Replacements in a minibinder against an ATP-dependent DNA ligase

The target is an ATP-dependent DNA ligase from Parachlamydiales.

Target sequence: MILKAYQQKKTLKKTLAPVPELSLDPSCGLPIFCIQKHAASHLHYDFRVECQGVLISWAIPKGPSLNPYNKRLAIRVEDHPLAYRHFEGVIPPGNYGAGEVVLWDEGIYTLGGLKAKKDIENACLKGLEKGHLEIELHGHKLKGGFILQQWKKEKDKNWLLIKRKDQYVDLKIDVLEHNQSVRTCFPNTF

Starting binder sequence: MTRILEIESEGDEDIAAVEAYVEDPSGRRDIIDVYAEVEGDEVAIVAGEMRMRVVYMAEMSLRDPLSLEEKLLRYVRENVDEIVAAGR

All structures and binding effects here are computed predictions, not experimental measurements.

Trial 1. With E10I, D33L and R53G in place, the binder is predicted to fall far below its parent, the starting design. In the parent, binder E10 rests against target W151 and K152 and hydrogen-bonds to N158, D33 forms a salt bridge with target K157, and R53 grazes target H42. The variant cannot be placed reliably on the target. Losing polar contacts may be responsible, but the three replacements cannot be separated.

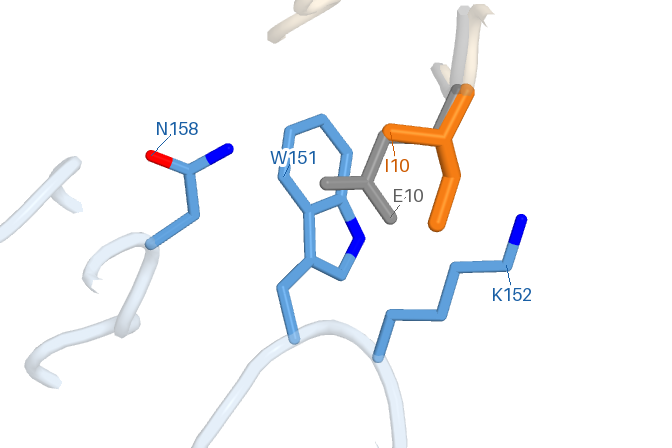
E10I beside target W151, K152 and N158, with the old side chain gray, the new one orange and target residues blue. Each close-up shows one of several predicted models, with close polar atoms joined by dashes; the text counts only contacts that most of the models share.

Trial 2. For this binder, E10D with E19W is expected to hinder binding severely. Aspartate keeps the charge at position 10 but shortens its reach toward target W151, K152 and N158, while tryptophan cannot reproduce the salt bridge from E19 to target K157. Either could matter, and no dependable complex emerges to settle it.

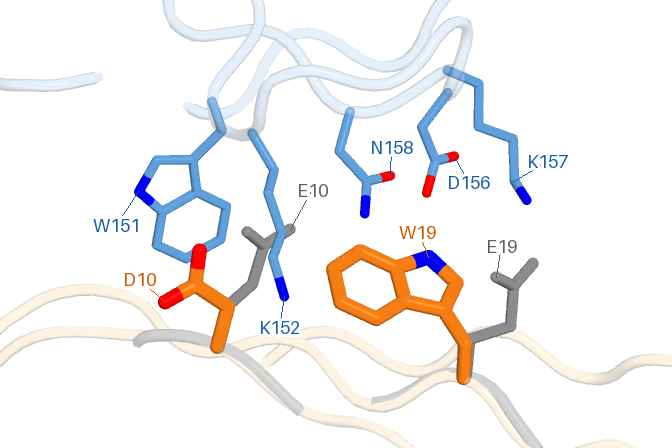
E10D and E19W near target W151, K152, K157 and N158.

Trial 3. The computed outcome of G11L, E19D and R53S is a large loss of binding. G11 and R53 only brush target W151 and H42, respectively. Leucine might crowd the space around the glycine, and aspartate might fall short of target K157, though the variant's placement is too uncertain to tell. The starting design remains the parent.

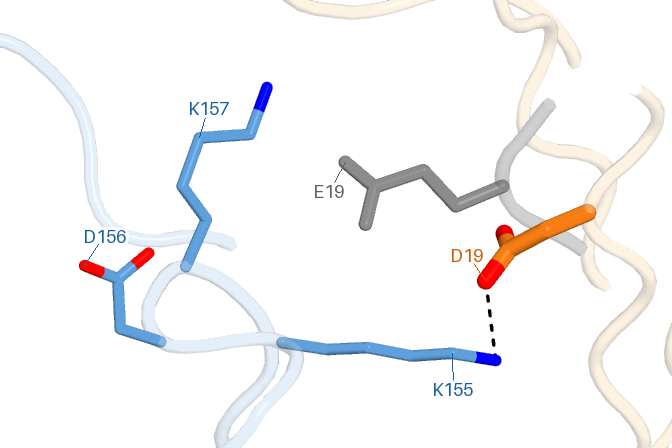
E19D alongside target K155, D156 and K157.

Trial 4. Introducing A47V and M52K favors binding in the prediction, and this becomes the parent. Loop residue M52 only skims target H44 and I75, whereas K52 lies against target H42 and makes a backbone hydrogen bond to it. Position 47 has no consistent contact either way. The binder also shifts, pairing E8 with target K153 and setting E49 against target A59, although E10 approaches the like-charged target D156. The benefit may come from this overall repositioning.

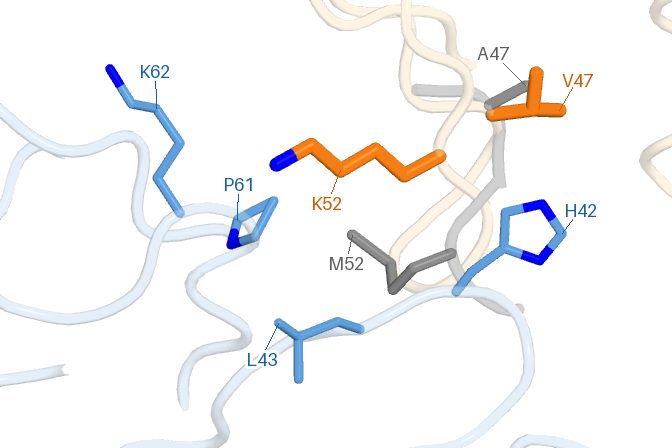
M52K and A47V with target H42, L43, P61 and K62.

Trial 5. With I15V, D33Y and R51G in place, the modelled binder badly underperforms the parent and has no clear bound position. Valine offers less hydrocarbon to target K71, L73 and W151 than I15 does, and tyrosine lacks the charge that pairs D33 with target K157. Both look likelier causes than the loss of R51's faint contact with target H42.

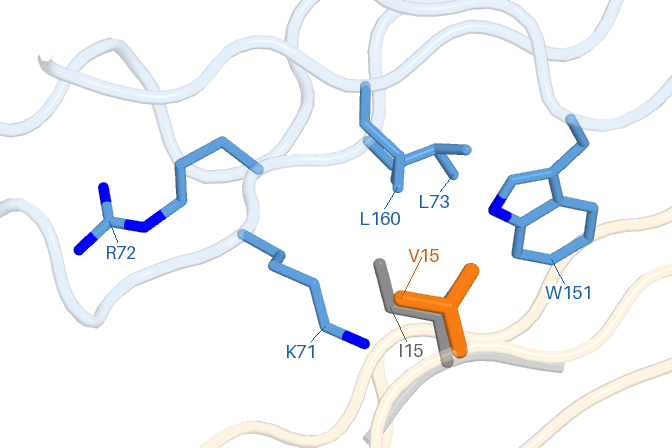
I15V among target K71, L73, W151 and L160.

Trial 6. D12Q with A17Y is predicted to hinder binding greatly. Glutamine removes the loop charge that pairs with target K71. A17, on strand 2, is just within reach of target W151 and N158, so a tyrosine ring may not fit. Without a trustworthy structure for the variant, both explanations are tentative.

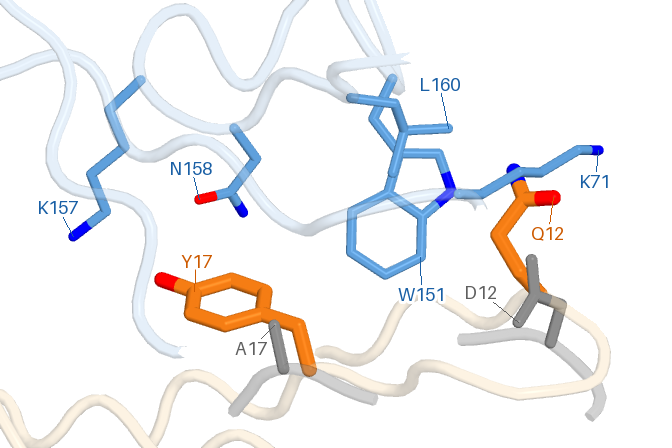
D12Q and A17Y near target K71, W151 and N158.

Trial 7. The outcome of E39L, G40D and E82R is a large predicted gain in binding, and all three carry forward. Their own contacts do not explain it: L39 touches target K62 less than E39 does, and positions 40 and 82 make no lasting contact before or after. The binder shifts again, however, bringing I45 onto target P61 and V47 onto target P61 and I75. This hydrophobic packing, plus relief of the repulsion between E10 and target D156, may outweigh losing the contacts of E8 with target K153 and V46 with target P61.

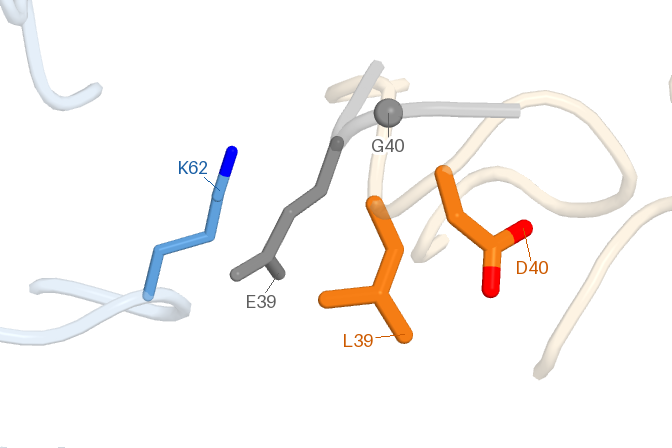
E39L and G40D shown with target K62.

Trial 8. Placing A17L and E37A in the binding region strongly disfavors computed binding, leaving no convincing complex. E37, on strand 3, lies across target K62 and L73 and hydrogen-bonds to the L73 backbone. An alanine side chain cannot make that bond, and leucine again adds bulk at position 17, where room may be limited.

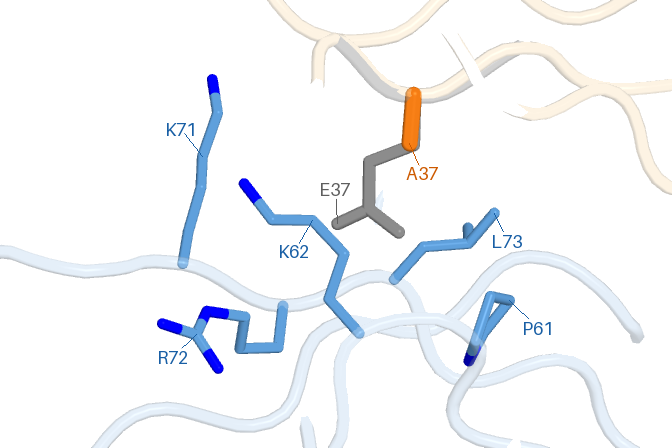
E37A facing target P61, K62 and L73.

Trial 9. With E10D and R53L in place, the binder is expected to perform far worse than the parent. By now R53 sits against target K9, E78 and Y96, forming a salt bridge with E78 despite the like charge of K9. Leucine cannot keep that bridge, but shortening E10 beside target W151 and K152 may contribute too. The variant's own contacts are unresolved.

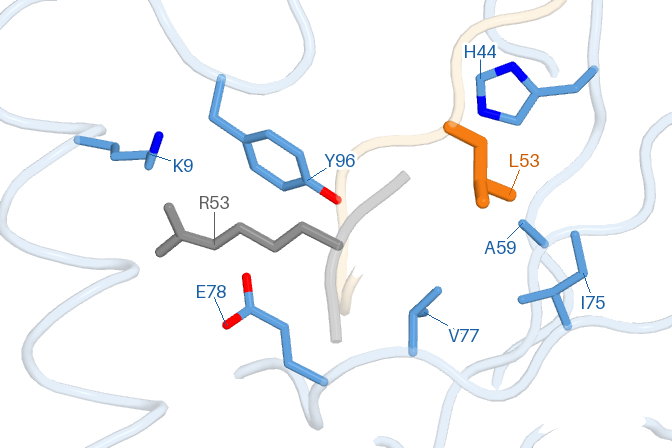
R53L near target K9, E78 and Y96.

Trial 10. For this binder, E49R alone helps predicted binding greatly, giving a new parent. E49, on strand 4, leans on target K157. Arginine keeps that contact, reaches target I75 and hydrogen-bonds to the backbone of target R76. Binder E19 also gains a salt bridge with K157, and D33 settles against the same lysine. Arginine's length and hydrogen-bond donors seem to more than repay placing a positive charge near K157.

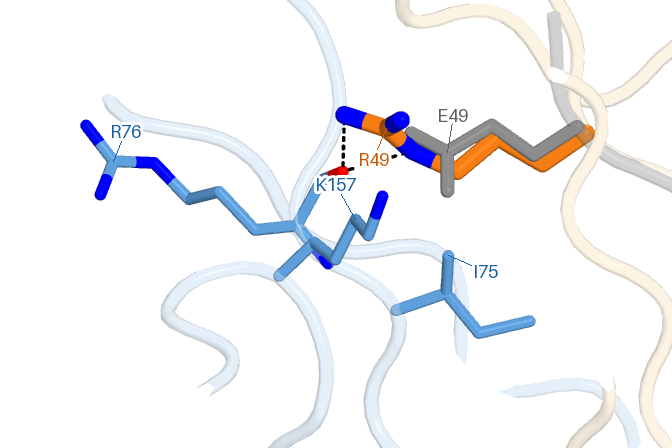
E49R with target I75, R76 and K157.

Trial 11. The modelled outcome of G11A and I15M is no real change in binding, so the parent stays. Methionine retains I15's contacts with target K71, L73 and W151 and adds L160, while A11 merely grazes target W151 and K152. Binder D12 gains a hydrogen bond to W151 as D14 loses its salt bridge to K71, perhaps an even trade.

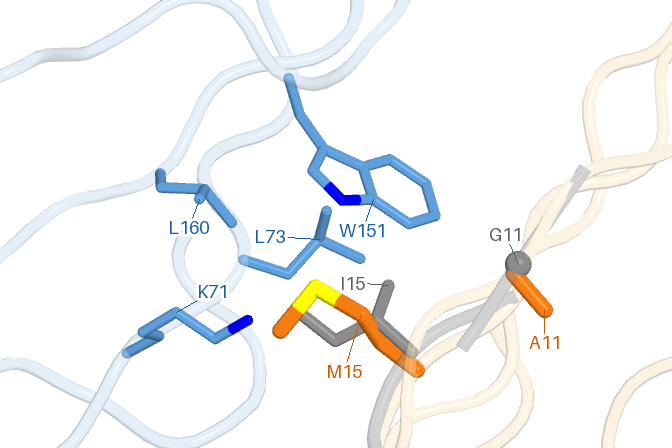
I15M and G11A beside target K71, L73, W151 and L160.

Trial 12. E8K, E37R and R49H within the binding region are predicted to disfavor binding sharply, with no reliable bound arrangement. E8K reverses a charge paired with target K155, E37R puts a positive group near target K62, and histidine probably cannot match R49's reach to the target R76 backbone. Repulsion from these lysines is plausible, though no replacement is isolated.

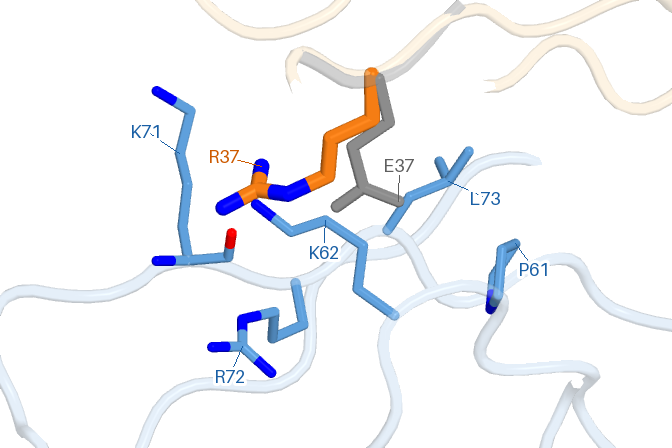
E37R near target K62, K71, R72 and L73.

Trial 13. With Y35V, E37Q and K52M in place, the binder roughly matches the parent in computed binding, and none is kept. V35 still meets target L73, I75 and N158 but loses the hydrogen bond to N158. Q37 bonds to the backbones of both target K71 and L73, suggesting that a charge is dispensable here. M52 preserves the backbone-to-backbone bond that K52 now makes with target E78. Elsewhere, D12 and D14 lose their salt bridges to target K71, while E10 gains one to target K155.

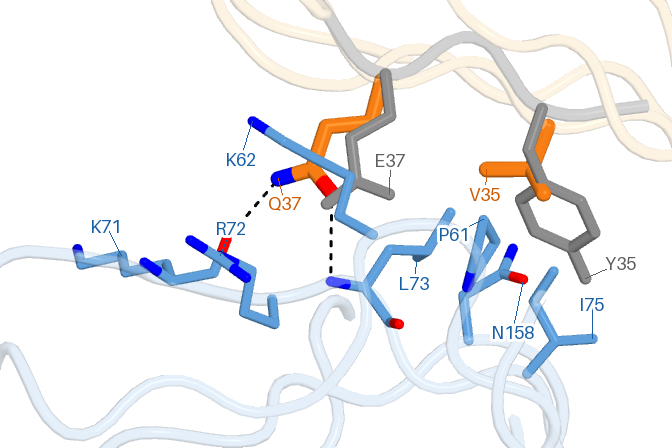
E37Q and Y35V with target K62, K71, L73, I75 and N158.

Trial 14. M57I is predicted to be essentially binding-neutral, and the parent stays. Both residues sit on strand 5 against target H42 and H44, with a backbone hydrogen bond to H42. A similarly sized hydrophobic side chain apparently does the same job.

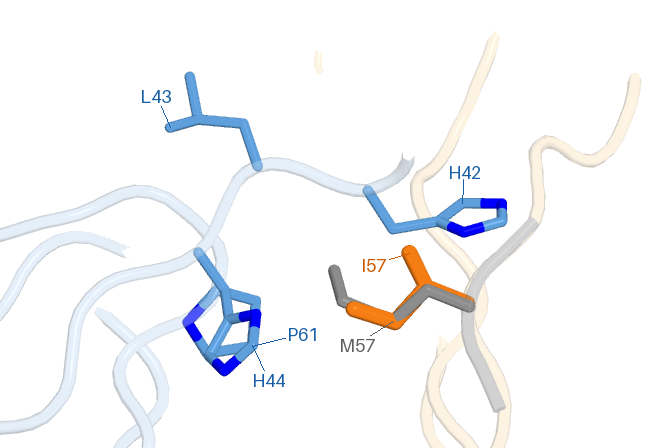
M57I beside target H42, L43, H44 and P61.

Trial 15. The expected outcome of D14K, E37L and M57Y is a loss of binding. K14 gives up D14's salt bridge to target K71, and binder D12 and I15 also let go of that lysine. L37 contacts target P61, K62 and L73 but lacks the hydrogen bond to L73. Y57 still touches target H42, yet loses the backbone bond and the contact with target H44. The cost may be spread over all three sites.

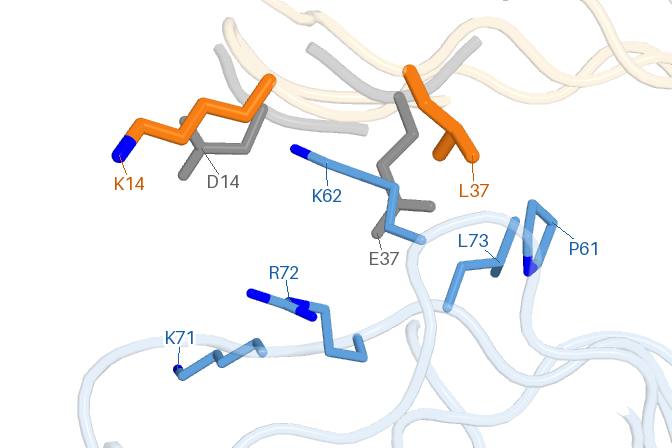
E37L and D14K near target P61, K62, K71 and L73.

Trial 16. E10S and I15L within the binding region have a roughly neutral influence on modelled binding and are not adopted. Serine trades E10's packing against target W151 and K152 for a hydrogen bond to K152. Leucine holds on to target L73 and W151 but leaves K71, which also loses its salt bridge with binder D14. The remaining hydrophobic contact may be enough.

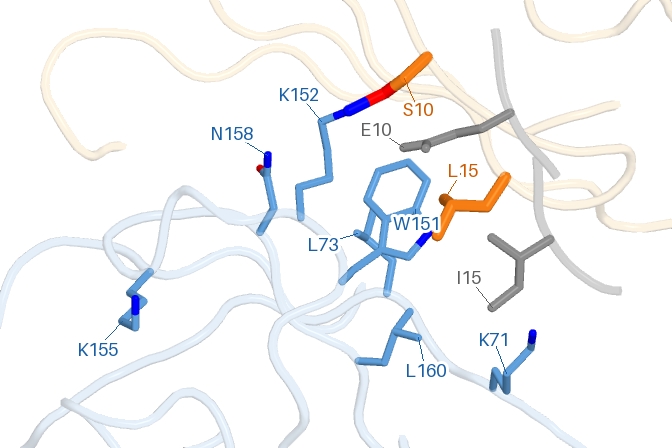
I15L and E10S with target K71, L73, W151 and K152.

The best design is the one from trial 10. It carries E39L, G40D, A47V, E49R, M52K and E82R and is predicted to bind far better than the start.

Final binder sequence: MTRILEIESEGDEDIAAVEAYVEDPSGRRDIIDVYAEVLDDEVAIVVGRMRKRVVYMAEMSLRDPLSLEEKLLRYVRENVDRIVAAGR

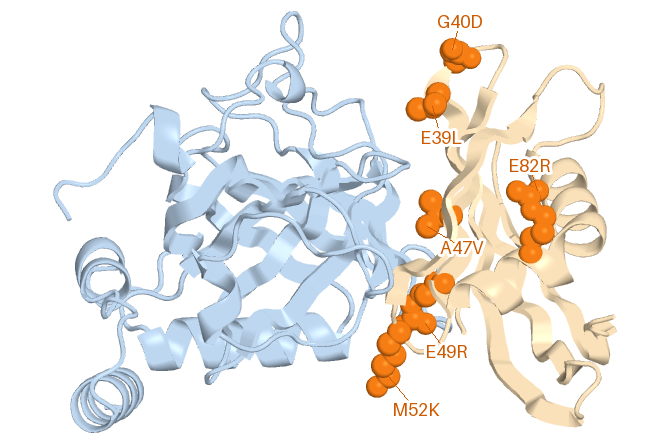
The final complex, with the target pale blue, the binder pale orange and side chains that differ from the start as orange spheres.

The predictions favor a binder that combines hydrogen bonds to the target's backbone with hydrophobic packing and complementary charge. The clearest single preference is arginine over glutamate at binder position 49, reaching target I75 and the R76 backbone. Position 37 appears to need a hydrogen-bonding side chain, glutamate or glutamine, for the target L73 backbone. Binder positions 38, 52, 54 and 57 add backbone bonds to target K62, E78, Y96 and H42, respectively.

Hydrophobic residues suit binder positions 45 and 47 against target P61, position 15 (isoleucine, methionine or leucine) against target L73 and W151, position 35 (tyrosine or valine) against target L73 and I75, and position 57 (methionine or isoleucine) against target H42 and H44. The favored design also keeps acids at 8, 19 and 33 for target K155 and K157, and R53 for target E78 and Y96. The salt bridges from D12 and D14 to target K71 seem more expendable.

The predictions disfavor variants that enlarge binder A17, shorten E10 to aspartate, replace E19, D33 or R53, or turn lysine-facing acids into positive residues. Each of those changes comes with other replacements, so treat them as likely liabilities rather than isolated effects.